Reading Side-Chain Replacements in an Antibody Against a Sugar-Phosphate Isomerase

The target is an RpiB/LacA/LacB family sugar-phosphate isomerase from Spiroplasma. Its site spans a lysine-bearing helix, the following loop and neighbouring strands. Everything said here about structure and binding comes from computational prediction, not measurement.

Target sequence: MNKKVIAIANDHSASEFRKPIIEYLEQAGYEVLDLGTKDSKPVDYPDFGVKIAKAIVAQKAELGIAICGTGIGISIAANRFHGVRCALVYEEETTRLARQHNNANVIALGARIISSYKAVELVKIFLDTPISSETRHQNRIKKLD

Starting antibody Fv: VH: EVQLVQSGAEVKKPGESLKISCKGSGYTSKSYLNHWVRQAPGQRLEWMGSIYNNYSYIAYNQKFKDRFVFSLDTSVSTAYLQISSLKAEDTAVYYCARPYPAVYNYWGQGTTVTVSS VL: DIQMTQSPSSVSASVGDRVTITCSASQGIDYDVNWYQQKPGKAPKLLIYHADKLLSGVPSRFSGSGSGTDFTLTISSLQPEDFATYYCQYDDGLWQTFGGGTKLEIK

Structure prediction before any mutation:
């Protein structure tokens, strides 16, 4: 039996925000690759965008959750890596479509923008939504790579 | 189960070339990231470099930037290491290693290369 | 480039002994360390990943610890099958650097 591995990486703004997400992942039966940061000491979000992008590219994790204050900076950093498709998401529908149509392999969340409760709901949608098998979406996904 | 099977042992003379293959098999046999690792007789493991998704990322350890070329054929889940202008110091066991879902590094059985007159 | 300095280079120990092997990184590398066991003529086998996570199927007598620059592999009670060479490895996913190895021999 192989558990899916989900990576999580964040800057210091999310040191508390991340905890309900990790709890959900563990309760749902996922293996969590915790890339830090784990406390509130100041760090640079680009370093953590790089960490999660490398985990995806290296296939150490199947999917990833990246968090900073707004999610914007960490998403930009992660998307510098070929093969990473990081979607900045704040709401349910765009999260579902990011997974379903764009085959996002990372979502970026803003710890100062949404509640940790909302974040858990978006994570659940991201992980539960199957990728579309429609040819038109598959062809567009190839162009993102 | 995932397996990495490397091509057989090679005995070569200085100045010749060779190409080692590393084929993945199993339900998740298509891997786009492959590491090459060398071990000379009685010596430590040496990371030679990696290749991901053909041209999107290739990194060589500085020691192996000359004469060593990595390539991938993802259609048959096979990574290649080509060595040109062989030298006696290239005598070693060459391993391929790939990530597998979860945090495993999966290793081939090794290819023994002997370079001698 | 990141260097991994592993010590000791060899250890002579008896079955039942506790053995500790260390690695030092030339700069901070967070938890990006793996530990491998290699027996003669065989490919390395992964024991520990992400500094302290035990790979499924590896005996619990193996443990890893450390973060930043200093890392340790511990075998709490040596068994006959543990006599092998052990390597630490920096691994950020795309780049790797091996330590010099520690040969664990029967006393």
């Amino acid at each position: 039996m192989n558990k899916k591995v989900i990576a999580i990486a964040n800057d210091h703004s999310a040191s508390e925000f991340r905890k309900p997400i990790i709890e959900y992942l563990e309760q749902a039966g996922y293996e969590v690759l915790d890339l830090g940061t784990k406390d509130s000491k100041p760090v640079d979000y680009p370093d953590f965008g790089v960490k999660i992008a490398k985990a995806i590219v290296a296939q150490k994790a199947e999917l990833g959750i990246a968090i900073c204050g707004t999610g914007i900076g960490i998403s930009i950093a992660a998307n510098r890596f070929h093969g990473v498709r990081c979607a900045l998401v704040y709401e349910e529908e765009t999260t579902r479509l990011a997974r379903q149509h764009n085959n996002a392999n990372v979502i970026a969340l803003g710890a100062r923008i949404i509640s940790s409760y909302k974040a858990v709901e978006l994570v659940k949608i991201f992980l539960d939504t199957p990728i579309s098998s429609e040819t038109r979406h598959q062809n567009r996904i190839k162009k993102l790579d | 189960e995932v397996q990495l099977v490397q091509s057989g042992a090679e005995v070569k003379k200085p100045g010749e070339s060779l190409k080692i293959s590393c084929k993945g098999s199993g339900y998740t046999s298509k891997s786009y990231l492959n590491h090459w690792v060398r071990q000379a007789p009685g010596q430590r493991l040496e990371w030679m470099g990696s290749i991901y998704n053909n041209y999107s990322y290739i990194a060589y350890n500085q020691k192996f930037k000359d004469r060593f070329v990595f390539s991938l054929d993802t259609s048959v889940s096979t990574a290649y290491l080509q060595i040109s202008s062989l030298k006696a110091e290239d005598t070693a066991v060459y391993y391929c290693a790939r990530p597998y879902p979860a945090v495993y590094n999966y290793w081939g059985q090794g290819t023994t290369v002997t370079v001698s007159s | 480039d990141i260097q991994m300095t592993q010590s000791p280079s060899s250890v002579s120990a008896s079955v039942g002994d506790r053995v500790t092997i260390t690695c030092s990184a030339s700069q901070g590398i967070d938890y990006d360390v793996n530990w491998y066991q290699q027996k003669p003529g065989k490919a390395p086998k992964l024991l520990i990943y992400h500094a302290d996570k035990l790979l499924s199927g590896v005996p619990s007598r193996f443990s890893g610890s450390g973060s930043g620059t200093d890392f340790t592999l511990t075998i709490s009670s040596l068994q006959p099958e543990d006599f092998a060479t052990y390597y630490c490895q920096y691994d950020d996913g795309l780049w790797q650097t091996f330590g010099g190895g520690t040969k664990l021999e029967i006393k």

Numbering is sequential along each chain. H: and L: mark the binder's heavy and light chains; unprefixed residues belong to the target. Initially, the light chain's acidic residues face K51, K54 and K60, while the heavy chain rests against V57, A58, Q59 and H82. Each candidate is compared with the baseline, the best design so far.

Does L:D91W+L:G93D favour or disfavour binding? It is predicted to disfavour it strongly. In CDR-L3, L:D91 forms a salt bridge and backbone hydrogen bond with K60, while L:G93 grazes K54, A58 and K60. The candidate has no reliable pose. Lost charge pairing or crowding at the glycine could be responsible.

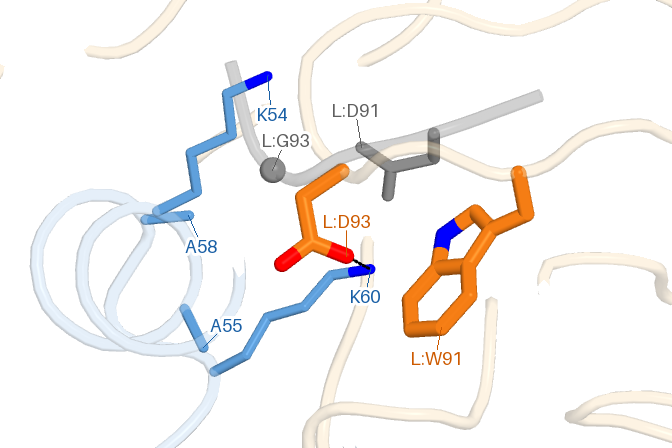
L:D91W+L:G93D near K54, A58 and K60, with old side chains gray, new ones orange and target residues blue. Each close-up shows one of several predicted models, with close polar atoms joined by dashes; the text follows the consensus of the predictions, so the two can differ.

Compared with the baseline, does H:N53S+H:A102V improve binding? No, predicted binding is on a par. The CDR-H2 serine gives up a faint touch on H82, while the larger CDR-H3 valine settles against N2. These peripheral changes appear to matter little, and the baseline stands.

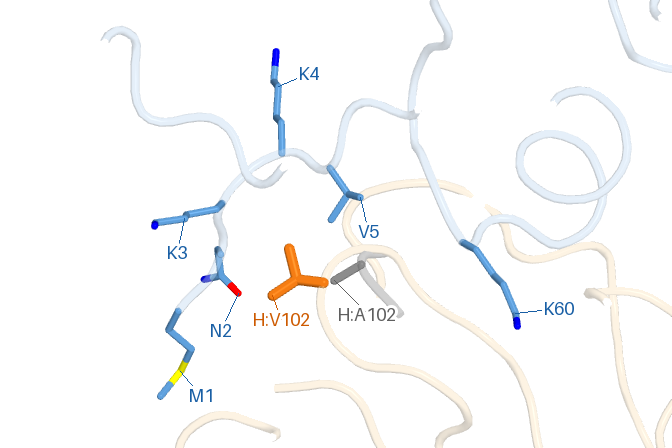
H:A102V near N2, V5 and K60.

Any binding benefit from L:G93D+L:L94S? None; the pair is a large predicted liability, with no dependable pose. L:L94 lies against K54, V57 and F81, a nonpolar patch that small, polar serine would cover poorly. L:G93D recurs from the earlier setback but is never tested alone.

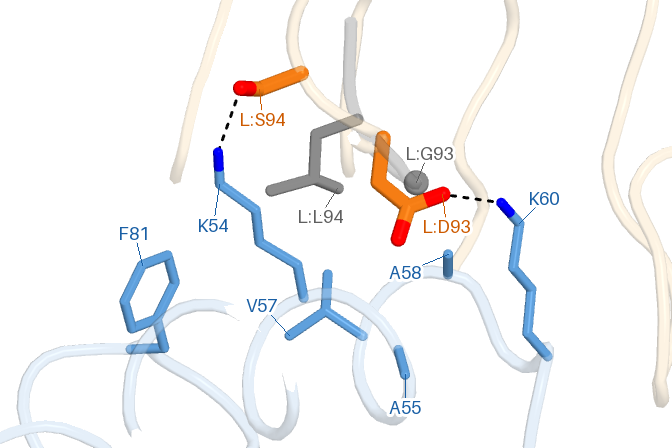
L:G93D+L:L94S near K54, V57 and F81.

True or false: H:L33N+H:P101G strengthens binding? True, predicted binding improves, and this becomes the baseline. In CDR-H1, leucine rested on A58; asparagine instead hydrogen-bonds to the V57 backbone and lies against Q59. H:G101 only grazes Q59, much as proline did. H:Y57 gains packing and a hydrogen bond at H82, which H:S56 releases. An amide plausibly suits the exposed backbone at this helix end, though glycine's flexibility may contribute.

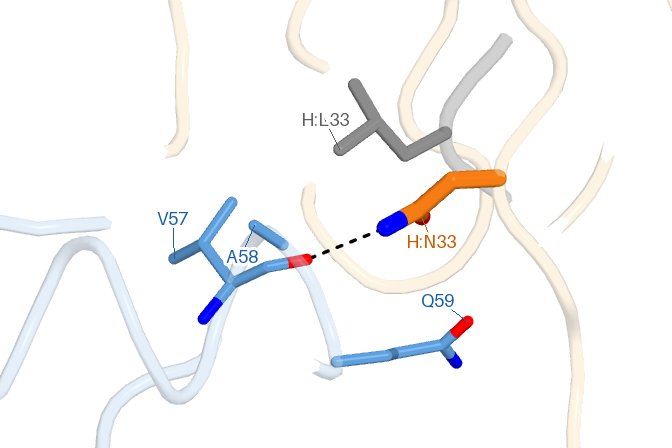
H:L33N beside V57, A58 and Q59.

Does H:Y55Q+L:D32E bind more tightly than the baseline? No, modelled binding is far weaker. Neither original residue holds the target steadily, nor does the new glutamine. The longer glutamate in CDR-L1 reaches K51 for a salt bridge, while H:P99 leaves Q59. These contacts do not explain so large a decline.

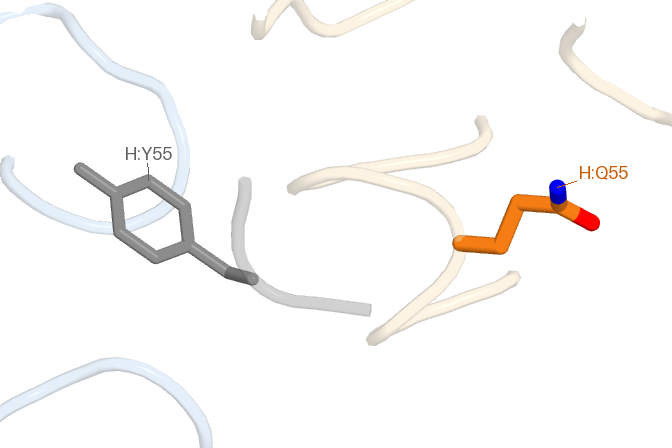
H:Y55Q, with the old binder laid onto the new pose and no target residue close enough to draw.

Does H:Y55V+H:G101Q enhance binding? No, it reduces predicted binding. Valine gains contact with V57, H82 and G83, glutamine hydrogen-bonds to N2, and H:N54 bonds to the I56 and V57 backbone. However, H:Y57 loses H82. The additions may come at the cost of overall fit.

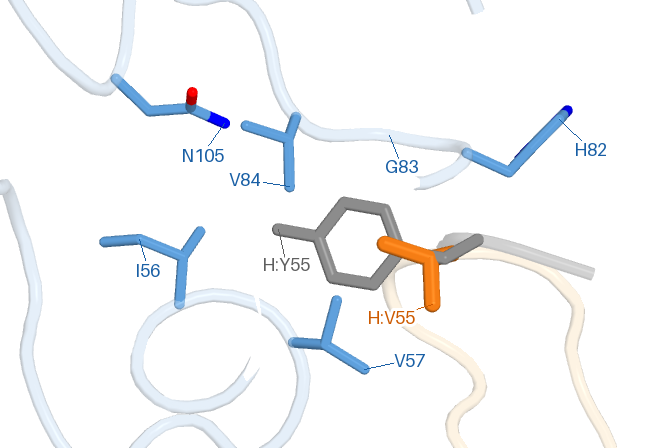
H:Y55V near V57, H82 and G83.

Does L:D32Y+L:D92G favour or disfavour binding? Predictions disfavour it heavily and yield no trustworthy pose. L:D32 has no stable partner, but L:D92 forms a salt bridge with K54, which glycine cannot. Removing both acids probably makes a poorer match for the lysine-rich surface.

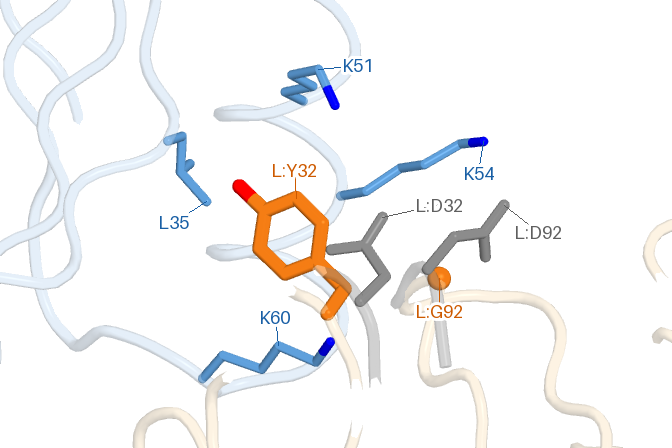
L:D32Y+L:D92G laid onto the earlier design's pose, near K51, K54 and K60.

Is binding improved over the baseline with H:Y55R+L:L94I? No, predicted binding declines sharply, and the pose is uncertain. Isoleucine stays nonpolar but branches closer to the backbone, perhaps spoiling leucine's fit against K54, V57 and F81. Alternatively, arginine adds unwelcome positive charge where tyrosine had no steady partner.

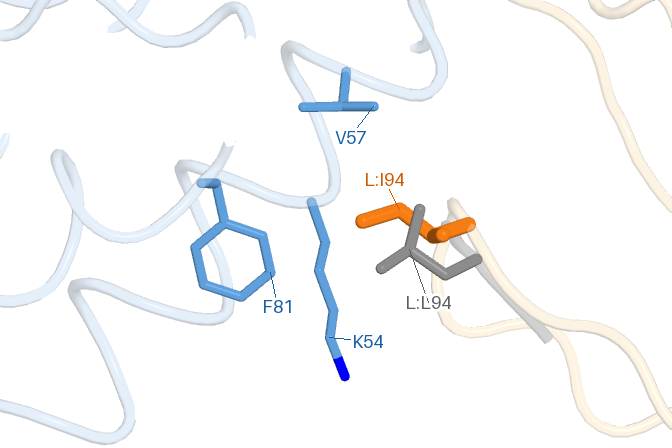
L:L94I near K54, V57 and F81.

Any benefit from H:N33D+H:Y57S? None; a severe penalty is predicted, without a convincing pose. Aspartate cannot donate asparagine's hydrogen bond to the V57 backbone. Serine removes the CDR-H2 ring lying on V57, F81 and H82. Either loss might unsettle this arrangement.

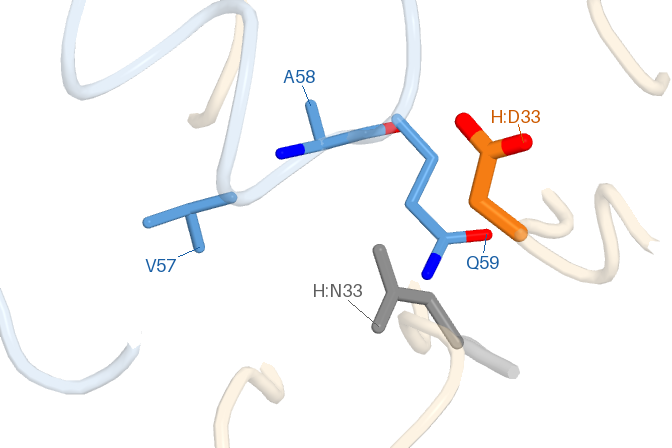
H:N33D beside V57, A58 and Q59.

True or false: L:Y31L+L:D91M strengthens binding? False; computed binding is much weaker, and no pose is secure. L:Y31 only brushes K38, so the likelier cause is neutral methionine's inability to replace the L:D91 salt bridge to K60.

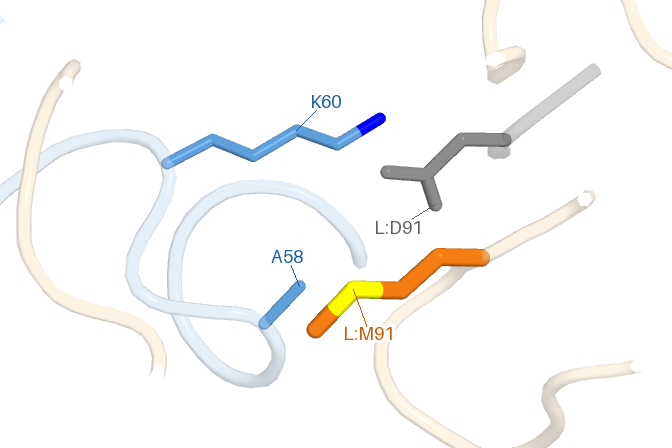
L:D91M near A58 and K60.

Does H:Y55L+H:Y57N bind more tightly than the baseline? No, it is predicted to bind far more weakly, with no settled pose. H:Y55 has no firm contact to lose, whereas H:Y57 covers V57, F81 and H82. The replacements may remove that support without supplying an alternative.

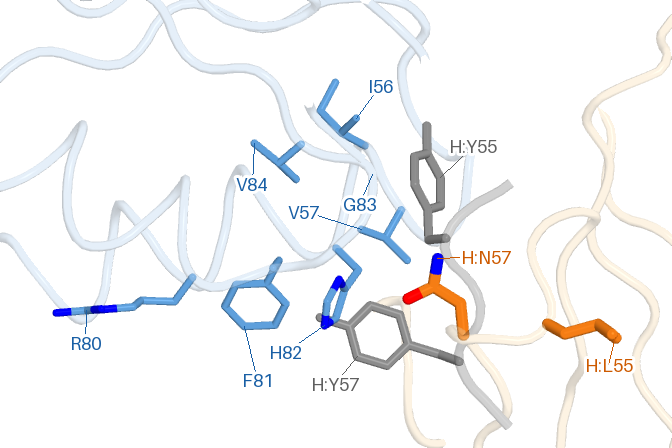
H:Y55L+H:Y57N near V57, F81 and H82.

Does H:Y57F+H:P99R enhance binding? No, it greatly reduces predicted binding and leaves the pose unresolved. Phenylalanine keeps the ring but lacks the hydroxyl available for bonding to the H82 backbone. Arginine replaces a rigid CDR-H3 proline resting on Q59, possibly reshaping the loop and bringing positive charge near K60.

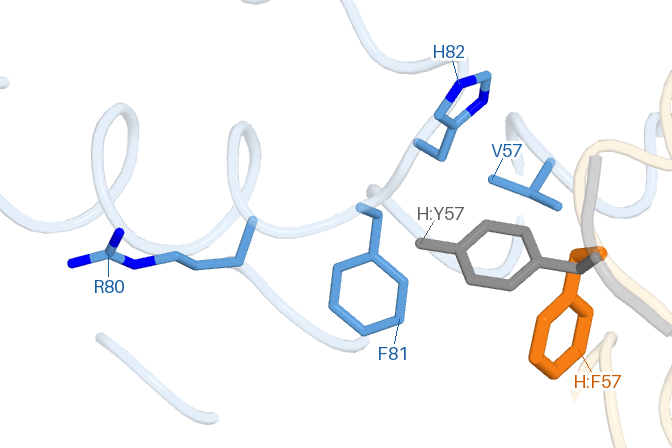
H:Y57F near V57, F81 and H82.

Does H:Y55R+L:Y31V favour or disfavour binding? It is predicted to disfavour it greatly, with no credible pose. The tyrosines offer little beyond L:Y31's touch on K38, so contacts leave this unexplained. H:Y55R again accompanies a decline, which is suggestive without isolating it.

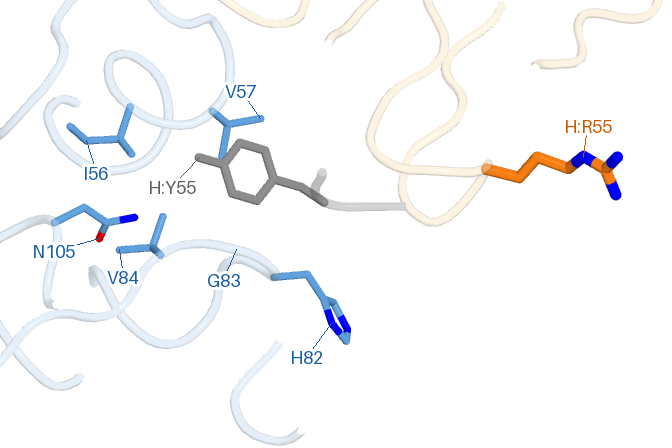
H:Y55R laid onto the earlier design's pose, near V57, H82 and G83.

Against the baseline, does H:S31D+L:D91I improve binding? No, predicted binding falls steeply. H:D31 loses serine's backbone hydrogen bond to Q59, and isoleucine merely grazes K60. L:D32 takes over the K60 salt bridge and L:Y49 meets E31, but L:D92 loses its bridge to K54 and L:H50 its bond to D34. The disruption seems to spread across the light chain.

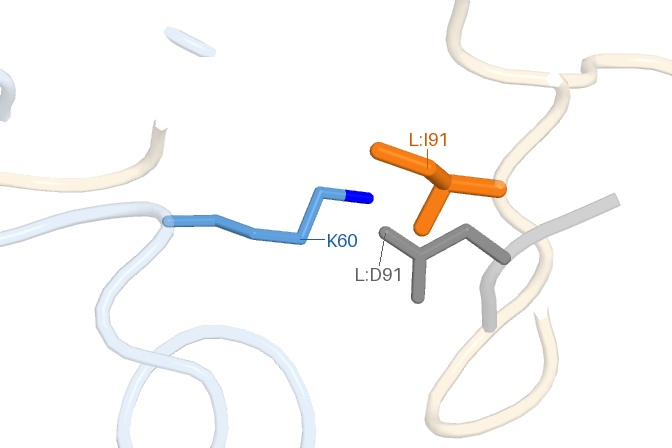
L:D91I beside K60.

Any benefit from H:Y55T+H:Y57R? None; it is a major predicted liability, and its placement is unreliable. Threonine replaces a tyrosine with no lasting contact. Arginine replaces the ring on V57, F81 and H82, and its charge may sit badly near R80.

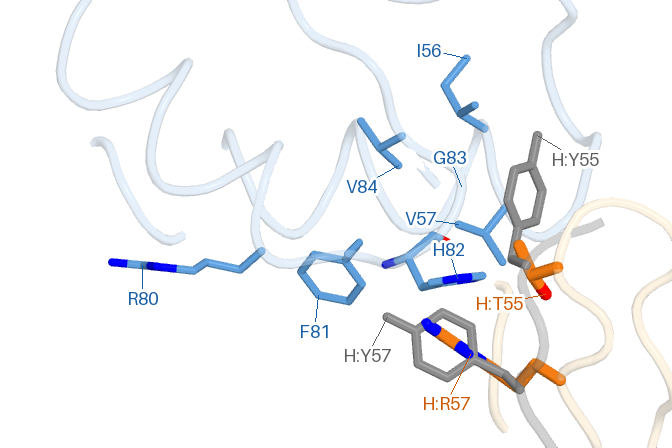
H:Y55T+H:Y57R near V57, R80, F81 and H82.

True or false: H:Y32F+H:N33G strengthens binding? False; predicted binding gets weaker. Phenylalanine skims Q59 just as tyrosine did, but glycine forfeits asparagine's hydrogen bond to V57 and its packing on Q59. H:P99 also leaves Q59, and H:A102 leaves K60. Losing the amide is the more plausible cause.

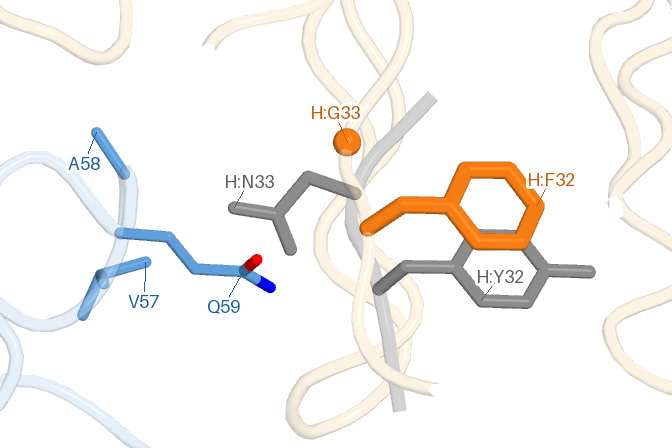
H:Y32F+H:N33G beside V57, A58 and Q59.

Does H:Y55Q+H:Y57E bind more tightly than the baseline? Yes, it is predicted to, and it becomes the baseline. Neither new residue holds the target steadily, so the H:Y57 contacts vanish. The pose shifts: H:N33 leaves V57 and Q59, and H:P99 leaves Q59, while H:Y100 packs against V5 and K60 and hydrogen-bonds to the V5 backbone. The gain seems to come from this repositioning. Tyrosine is therefore dispensable at H:57, and the earlier setback with H:Y55Q may reflect L:D32E or the different context.

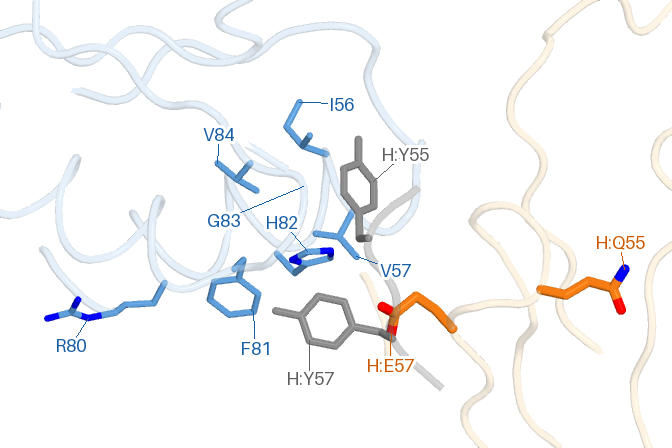
H:Y55Q+H:Y57E near V57, F81 and H82.

The best design carries H:L33N+H:Y55Q+H:Y57E+H:P101G. It has a confidently modelled interface and far better predicted binding than the start.

Final sequence: VH: EVQLVQSGAEVKKPGESLKISCKGSGYTSKSYNNHWVRQAPGQRLEWMGSIYNNQSEIAYNQKFKDRFVFSLDTSVSTAYLQISSLKAEDTAVYYCARPYGAVYNYWGQGTTVTVSS VL: DIQMTQSPSSVSASVGDRVTITCSASQGIDYDVNWYQQKPGKAPKLLIYHADKLLSGVPSRFSGSGSGTDFTLTISSLQPEDFATYYCQYDDGLWQTFGGGTKLEIK

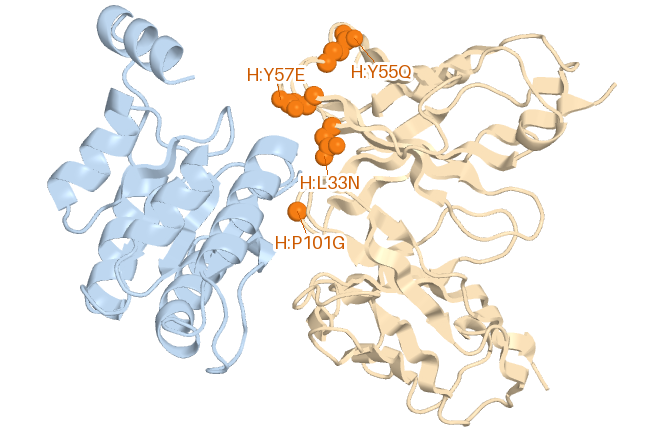
The final complex, with the target pale blue, the binder pale orange and side chains differing from the start as orange spheres.

For this target, the predictions favour acidic light-chain residues facing the lysines: L:D91 at K60, L:D92 at K54, L:D30 and L:D32 at K51, and L:D52 at K38. Leucine suits L:94, against K54 and A58, while L:Y49 and L:H50 hydrogen-bond to the backbone around D34.

On the heavy chain, they favour an amide at H:33, now bonding to the A58 backbone, and glycine at H:101, whose backbone pairs with K60. Aromatic side chains provide packing, with H:Y52 on V57 and A58, and H:Y100 and H:Y104 around V5. Glutamine at H:55 and glutamate at H:57 are favoured together, apparently through the pose they permit.

The predictions discourage removing the CDR-L3 acids, replacing L:G93 or L:L94, and introducing arginine into the heavy-chain loops. Because every replacement comes paired with another, these preferences are inferences, and a new contact alone is no assurance of better predicted binding.